Reading mutations at the interface of a phosphoesterase minibinder

The target is a phosphoesterase, or possibly one domain of it. The site consists mostly of loops, with polar and acidic side chains lying among a few hydrophobic ones.

The target sequence is: MLIGIISDTHDHIPNLKKAIRIFKDRNAELILHAGDYCSPFMIPHFEGLNLKGIFGNNDGDKYLLMSKFREIGAELAGDFLRTEQGGLTIAVYHGTYAEITDALIESGRYDVVITGHTHEMVYKESGKTIVINPGTANGFDGKASIAFLDTESRNVEFVELD

The starting binder, a helical miniprotein of 91 residues, is: GRRFESREEEAEFLREKAREVLEFAIEERRRSVNREARMAASEFKNLLENHPDAPLEEIVSYLRFRARQLVENSRNRRVIRFAERVLKILQ

Modelled complex:
């Protein structure tokens, strides 16, 4: 199962469109968004994809975000998502509080912990747990990126959005 | 608050104010030495430049909400100053 991973889009519609094109071209079966969309206007672009997301610390218009997710049949799981995908237990948490991120990683309860917030691409292993931050899809002053997780191979790939 | 005599007059006012916010966000992104202020400006710039499918009134309403949120919650004085200026433009 191929999972697309995206975070911290911060209203960058052109980069979001590039990311969506890549998700579709790669036939990603699920898209996980780790928060900081930020506006509800970002959500309609995901129509037709299997989207699951959580809130980031900058997602202030939570009511309208939830409404937009519902309109496209997507799941918005509040501040934390635990999901079983391809035999892997996956936790998604934005990363607002580093102490919570550390606790999730150190717990040993998850095969994968996905975060955002820092805008930095991260791949690391901590015991059985793979830690992934896809970077920021916005880019700001740096590189814009997304990631892929193949649940069968456990391979993680980063893709820069030029 | 401002009162309008027609929907066309209100729409023209909103377009002018959105343009002023966009010009300000572009300038702030280019000139600020503060990374967080540039990030906030980039957010506003991107939303306004790409013209989402929502009516302009909804976009401007969101910009006011977002700017107020930044004023209330940010610990960065340059981000707060940017957001306060956006609110002043949108009055």
């Amino acid at each position: 199962m191929l999972i697309g991973i995206i975070s911290d889009t911060h209203d960058h519609i052109p980069n979001l469109k590039k990311a969506i094109r890549i998700f579709k071209d790669r036939n990603a079966e699920l898209i996980l968004h780790a928060g900081d969309y930020c506006s509800p206007f970002m959500i309609p672009h995901f129509e037709g994809l299997n989207l699951k997301g959580i809130f980031g610390n900058n997602d202030g218009d939570k009511y309208l975000l939830m409404s937009k997710f519902r309109e496209i049949g997507a799941e918005l799981a509040g501040d934390f998502l635990r999901t079983e995908q391809g035999g892997l237990t996956i936790a998604v948490y934005h990363g607002t509080y580093a102490e919570i991120t550390d606790a999730l990683i150190e717990s040993g309860r998850y095969d994968v912990v996905i975060t955002g917030h820092t805008h930095e691409m991260v791949y690391k292993e901590s015991g059985k747990t793979i830690v992934i931050n896809p970077g920021t899809a916005n880019g700001f002053d740096g590189k814009a990126s997304i990631a892929f997780l193949d649940t069968e191979s456990r391979n993680v790939e980063f893709v820069e959005l030029d | 608050g401002r009162r309008f005599e027609s929907r066309e007059e209100e729409a023209e006012f909103l377009r002018e104010k959105a343009r002023e916010v966009l010009e300000f966000a572009i300038e702030e992104r280019r000139r600020s030495v503060n990374r967080e202020a540039r990030m906030a400006a980039s957010e506003f710039k991107n939303l306004l430049e790409n013209h989402p499918d929502a009516p302009l009134e909804e976009i401007v309403s969101y910009l006011r909400f977002r700017a107020r949120q930044l004023v209330e919650n940010s610990r960065n004085r340059r981000v707060i100053r940017f957001a306060e200026r956006v609110l002043k433009i949108l009055q």

On the target, helices supply Ile13, Pro14, Pro40 and Phe41, while the loop residues include His10, Asp11, His12, Asn58, Asp61, Phe140 and Asp141. Every structure and outcome here is a computer prediction, with nothing measured in a lab. Each candidate mutates the current lead, meaning the best binder design so far, and is ranked against it.

What happens when the starting design takes R38K and E43F together? On the binder's second helix, Arg38 forms a salt bridge with target Asp141, while Glu43 hydrogen-bonds to target His10 and lies near the like-charged Asp11. The candidate ranks far worse. It has no reliable predicted placement, so its contacts cannot be read. A phenyl ring may fit this polar spot poorly, or lysine may lack arginine's reach.

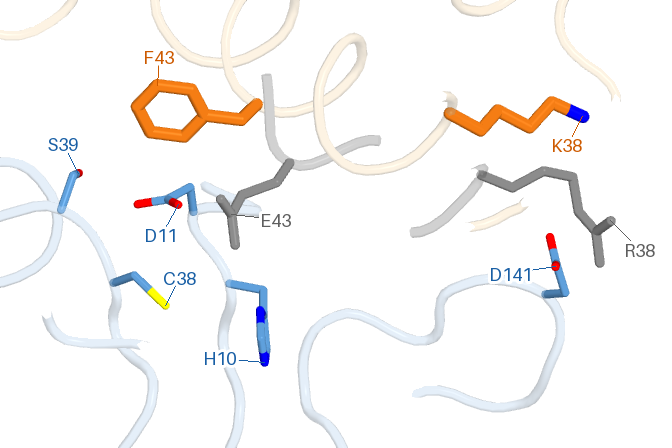
E43F and R38K near target His10, Asp11 and Asp141, with old side chains gray, new ones orange and target residues blue. Throughout, dashed lines are the polar contacts of just the one model drawn; the text goes by what most predictions agree on, which may be fewer bonds.

How does E43H fare alongside R66S? Binder Glu43 bonds to target His10, and Arg66, on the binder's third helix, hydrogen-bonds to target Asn58. This pair also ranks far worse and yields no trustworthy arrangement of the complex. Histidine removes the negative charge and serine is much shorter than arginine, so either could disrupt a polar contact.

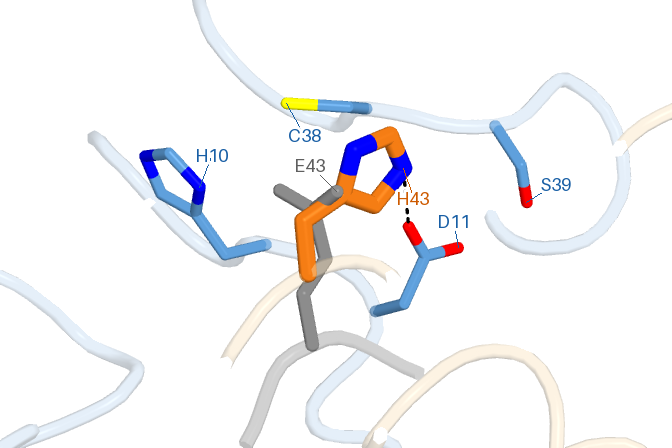
E43H beside target His10, Asp11, Cys38 and Ser39.

What does Y62E do on its own? Tyr62, on the binder's third helix, rests against target Ser39, Pro40, Phe41 and Asp61. The result ranks far worse, with the binder's position left uncertain. Glutamate probably sacrifices a broad packing surface while bringing a negative charge toward target Asp61.

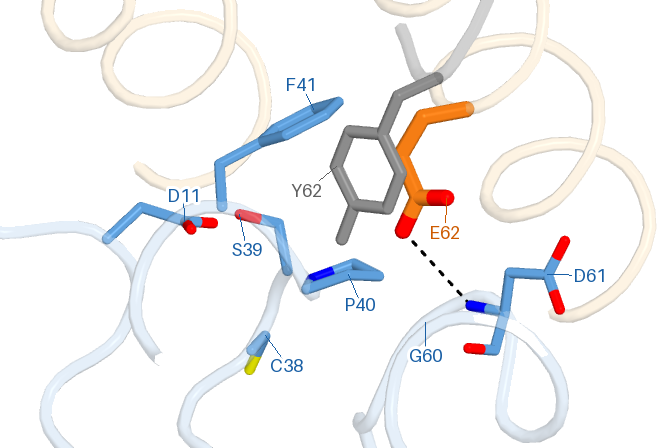
Y62E among target Ser39, Pro40, Phe41 and Asp61.

Where does R66K leave the design, given binder Arg66's hydrogen bond to target Asn58? It ranks about the same, and the starting design remains the current lead. Binder Lys66 bonds to the backbone of target Asn58, and binder Leu47 picks up contact with target Ser39. Another long, positive hydrogen-bond donor seems able to do the job.

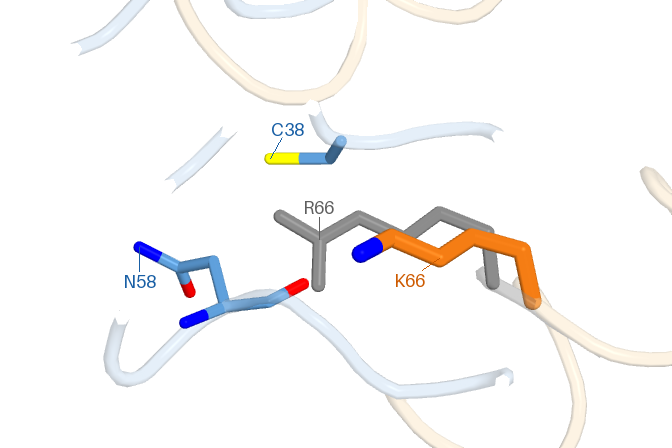
R66K with target Cys38 and Asn58.

What follows from I59L, on the third helix, where binder Ile59 lies against target Phe41? The candidate ranks far worse, and no dependable complex emerges to explain why. Leucine matches isoleucine in size but branches farther from the backbone, so exact shape may matter here, either against the target's ring or within the binder's fold.

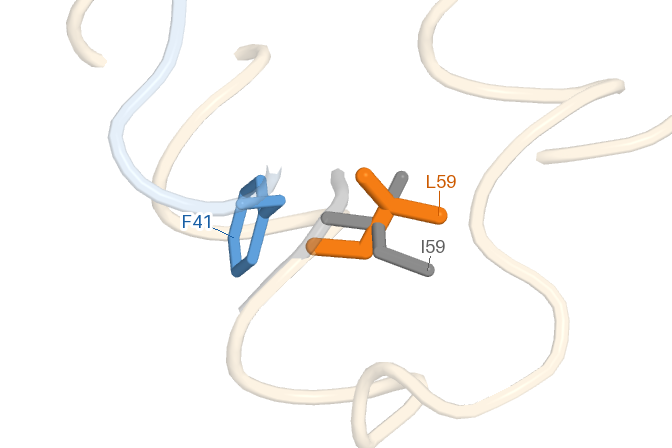
I59L next to target Phe41.

How do L47V and N50D work together on the second helix? Binder Leu47 touches target Phe41, and binder Asn50 lies over target Ile13 and Pro14. The pair ranks worse. Both new residues keep those partners, and Val47 also meets target Asp11. Binder Gln69 reaches target Gly60, but binder Glu43 loses its bond to target His10. That loss, or a charge placed on a hydrophobic patch, could be responsible, though neither mutation is tested alone.

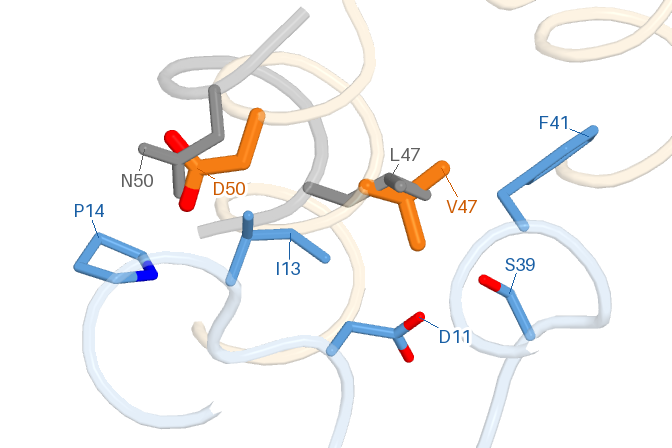
L47V and N50D near target Asp11, Ile13, Pro14 and Phe41.

What if binder Asn50, over target Ile13 and Pro14, instead undergoes N50F? This candidate ranks far better and becomes the current lead. Phe50 covers target His12 as well as Ile13 and Pro14, and its ring probably suits that largely nonpolar surface better than an amide does. Elsewhere, binder Arg29 gains a salt bridge to target Asp141, and binder Asn46 leaves target His12 while gaining hydrogen bonds to target Asn138 and the His10 backbone. Binder Glu43 again loses its bond to target His10, so that loss need not be decisive.

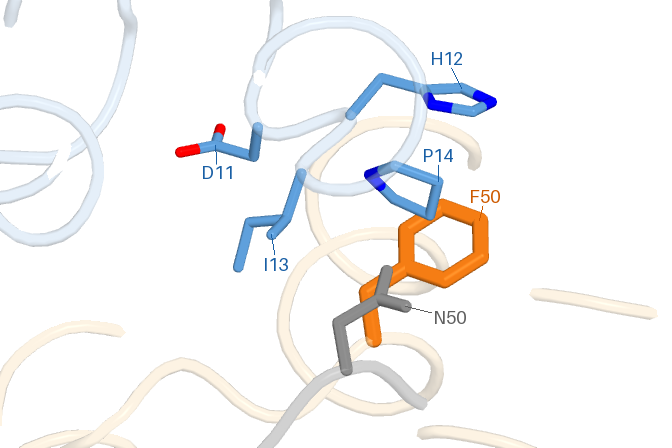
N50F beside target Asp11, His12, Ile13 and Pro14.

With Phe50 carried forward, what is the effect of E58D, where Glu58 of the binder's third helix touches target Phe41? The ranking is essentially unchanged, and the mutation is not kept. Asp58 still reaches the same ring, suggesting that this contact does not need the longer side chain.

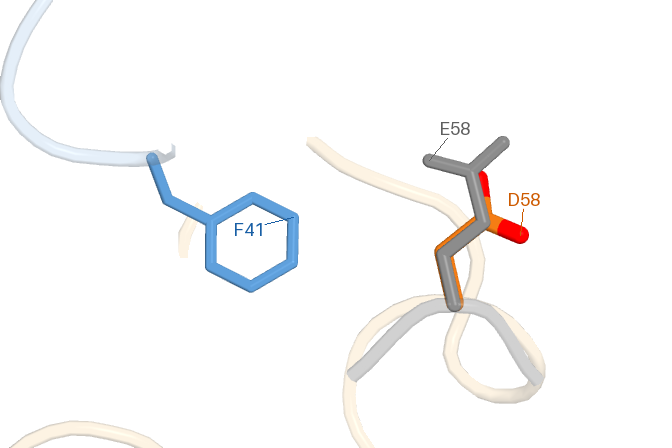
E58D alongside target Phe41.

How does Y62E fare now that the binder has Phe50? Binder Tyr62 still spans target Ser39, Pro40, Phe41 and Asp61. Again it ranks far worse, but this time the contacts can be read. Glu62 keeps target Ser39 and Phe41, loses Pro40 and sits close to the negative Asp61. Among other shifts, binder Asn46 loses its bond to target Asn138. Reduced packing and charge repulsion are the likely costs.

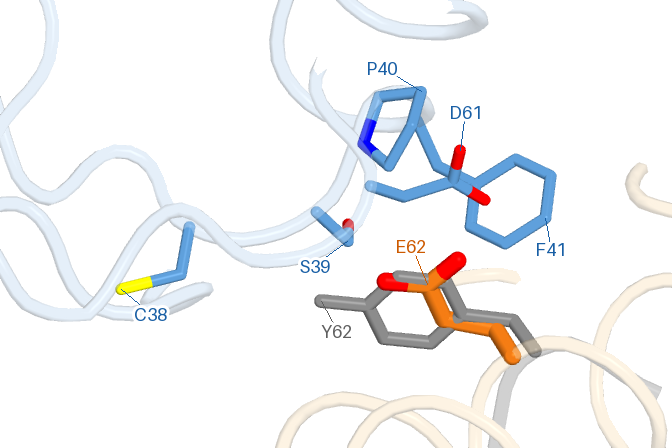
Y62E with target Cys38, Ser39, Pro40, Phe41 and Asp61.

What comes of combining L47F with R66Q? In the current lead, Leu47 touches target Asp11 and Ser39, while binder Arg66 bonds to the backbone and side chain of target Asn58. The combination ranks far worse. Phe47 adds contact with target Phe41, but binder Ile59 loses it, and Gln66 only grazes target Asn58. The bond from binder Asn46 to target Asn138 also disappears. Crowding by the new ring and loss of arginine's hydrogen bonds are both plausible causes.

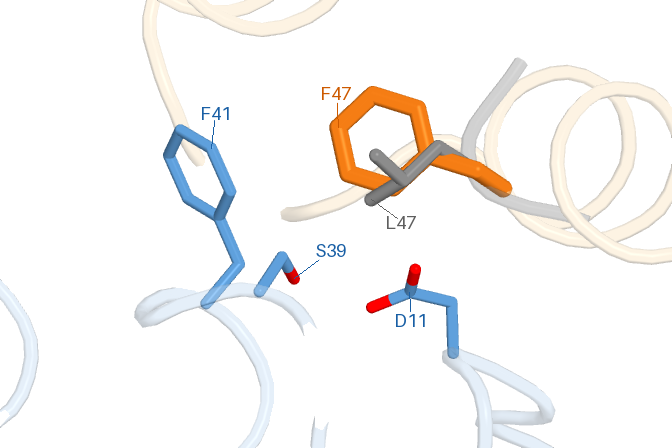
L47F near target Asp11, Ser39 and Phe41.

Where does a candidate with E43D and L70K rank? Binder Glu43 now sits near the like-charged target Asp11, and Leu70, on the binder's third helix, has no consistent partner on the target. It ranks better, and both mutations enter the current lead. Asp43 lies against target His10 and hydrogen-bonds to it, whereas Lys70 merely brushes target Asn58. Binder Met39 gains target His10 and His119, and binder Arg35 replaces Arg29 in the salt bridge to target Asp141. The shorter acid may reach the histidine with less repulsion, although the gain can be assigned only to the pair.

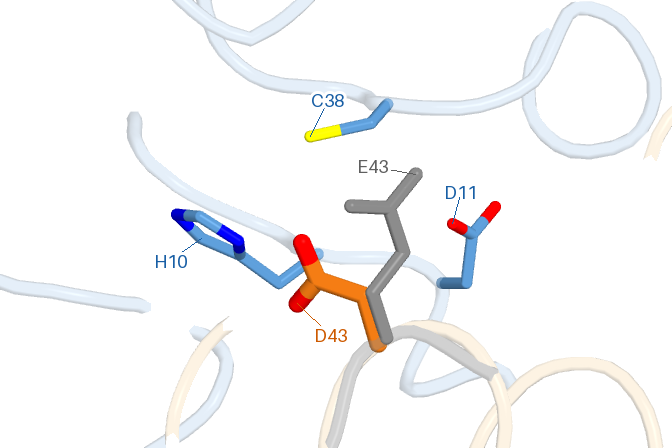
E43D beside target His10, Asp11 and Cys38.

What does K70R do, given binder Lys70's faint contact with target Asn58? The candidate ranks level with the current lead, so lysine stays. Arg70 finds no lasting contact with the target, which suggests a position at the margin of the interface.

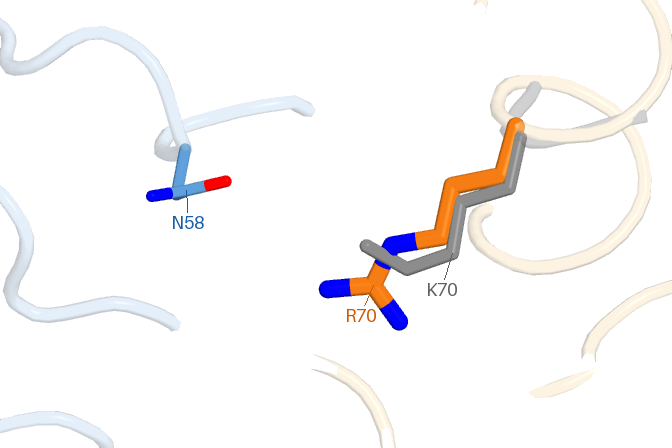
K70R with target Asn58.

How does the design respond to F50Y, where binder Phe50 covers target His12, Ile13 and Pro14? It ranks about the same, and phenylalanine is retained. Tyr50 covers the same residues, so the ring appears to be the useful feature and the hydroxyl a tolerated extra.

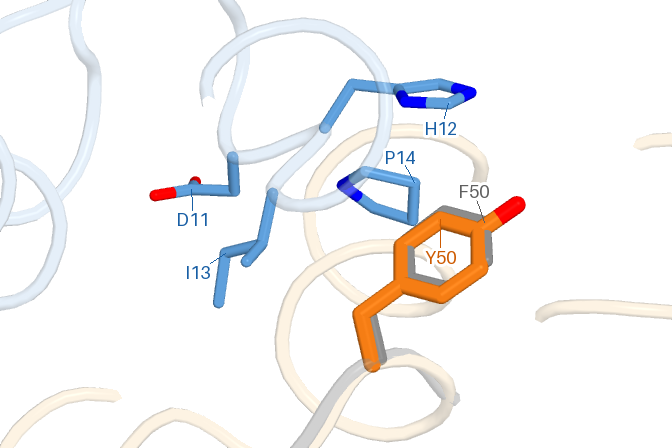
F50Y near target Asp11, His12, Ile13 and Pro14.

What about M39Y on the second helix, where binder Met39 touches target His10, His119 and Phe140? The ranking hardly moves, and methionine stays. Tyr39 keeps target His119 and Phe140 but loses His10, while binder Arg35 parts from target Phe140 and Asp141. Aromatic packing may offset these losses, though the contacts do not settle the matter.

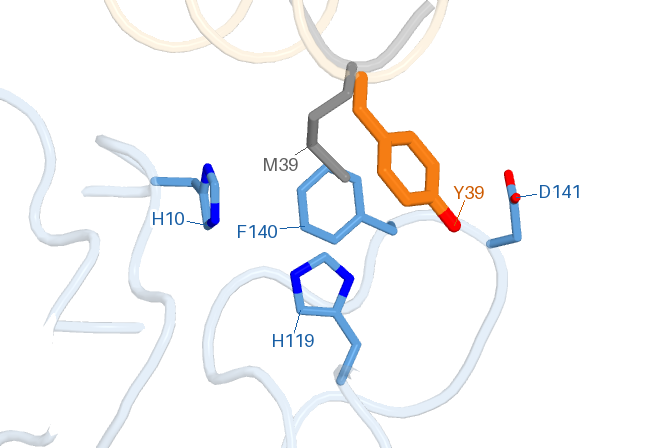
M39Y among target His10, His119, Phe140 and Asp141.

What happens when F50N is paired with R66F? Binder Phe50 covers target His12, Ile13 and Pro14, while binder Arg66 bonds to the target's Asn58 backbone and touches Gly60. This candidate ranks worse. Asn50 bonds to the backbone of target Asp11 and keeps Ile13, but gives up His12 and Pro14. Phe66 scarcely reaches target Asn58, and binder Gln69 loses its bond to the target's Gly60 backbone. The earlier gain from N50F suggests that reversing it is costly, and removing the arginine may contribute.

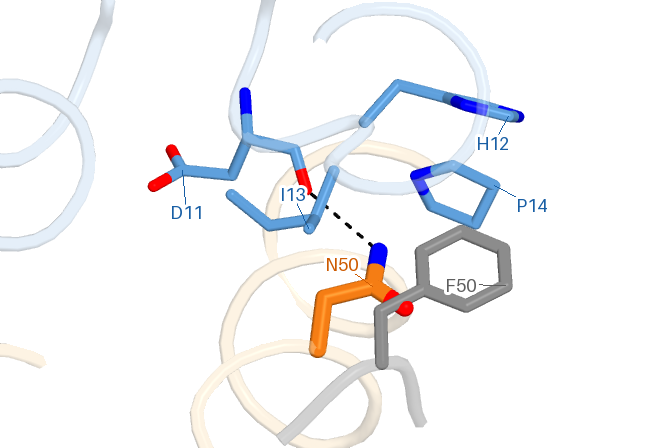
F50N beside target Asp11, His12, Ile13 and Pro14.

How do R29Q and F50Y fare together? Arg29, on the binder's first helix, leans on target Phe140 and bonds to its backbone, while binder Phe50 lies over target His12, Ile13 and Pro14. The pair ranks on a par with the current lead and is not adopted. Gln29 still touches target Phe140 but lacks the bond, and Tyr50 keeps the ring's contacts while adding a hydrogen bond to target His12. Since F50Y alone is neutral, R29Q probably matters little too.

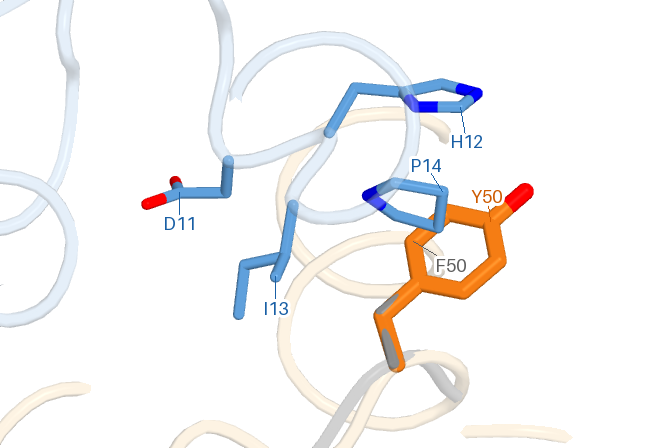
F50Y with target Asp11, His12, Ile13 and Pro14.

What results from R35H, where Arg35 of the binder's second helix touches target Phe140 and forms a salt bridge with Asp141? The candidate ranks about the same, so arginine remains. His35 stays against target Phe140, binder Met39 loses target His10, and binder Arg29 takes over the salt bridge. The binder's nearby arginines seem able to stand in for one another.

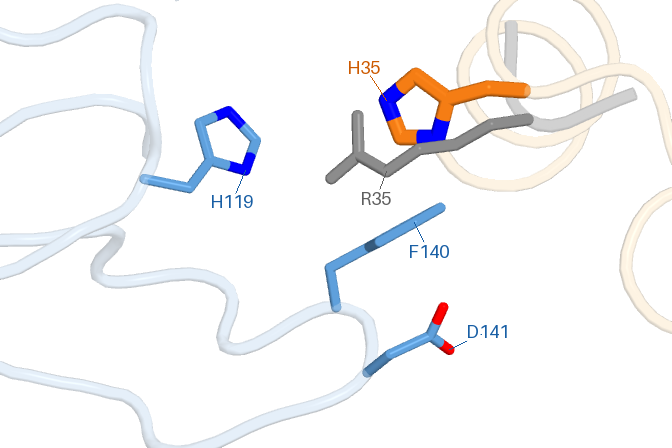
R35H near target His119, Phe140 and Asp141.

How does E58D behave in the current lead, whose Glu58 still touches target Phe41? Once more the ranking holds steady, and glutamate is kept. Asp58 preserves the contact, so either acid seems to serve.

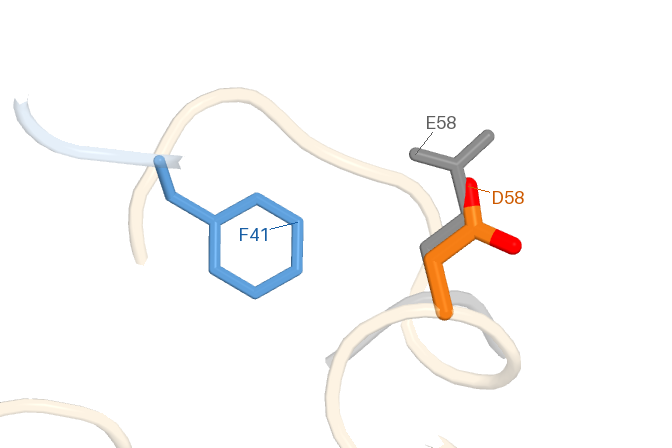
E58D next to target Phe41.

The best design overall carries E43D, N50F and L70K. It ranks far better than the start, and its interface is predicted with confidence.

Its sequence is: GRRFESREEEAEFLREKAREVLEFAIEERRRSVNREARMAASDFKNLLEFHPDAPLEEIVSYLRFRARQKVENSRNRRVIRFAERVLKILQ

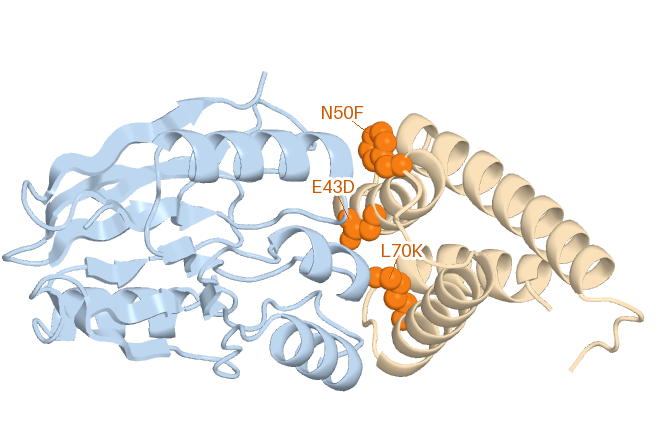
The whole final complex, with the target pale blue, the binder pale orange and the side chains changed by E43D, N50F and L70K as orange spheres.

Against this target, the predictions most clearly favor an aromatic ring at binder position 50, either phenylalanine or tyrosine, over target His12, Ile13 and Pro14. Around target Phe41, they favor keeping binder Ile59 and Tyr62. Leucine at 59 and glutamate at 62 are the clearest things to avoid, since each ranks far worse by itself. Binder Leu47 is also the safer choice, although its replacements appear only alongside other mutations.

Along the target's polar loops, the favored design has Asp43 bonding to target His10, a choice supported only together with binder Lys70, and Asn46 bonding to target Asn138 and the His10 backbone. Binder position 66 appears to want a long, positive donor, arginine or lysine, for target Asn58. Candidates with a ring at 43, aspartate at 50 or an uncharged residue at 66 all rank worse or far worse, though each carries another mutation.

There is more freedom near target Phe140 and Asp141, where methionine or tyrosine serves at binder position 39 and different arginines can supply the salt bridge. Binder position 58 accepts either acid, and position 70 either lysine or arginine. The predictions favor confining variation to these tolerant positions while preserving the rings at 50 and 62, the isoleucine at 59 and the polar contacts with target His10 and Asn58.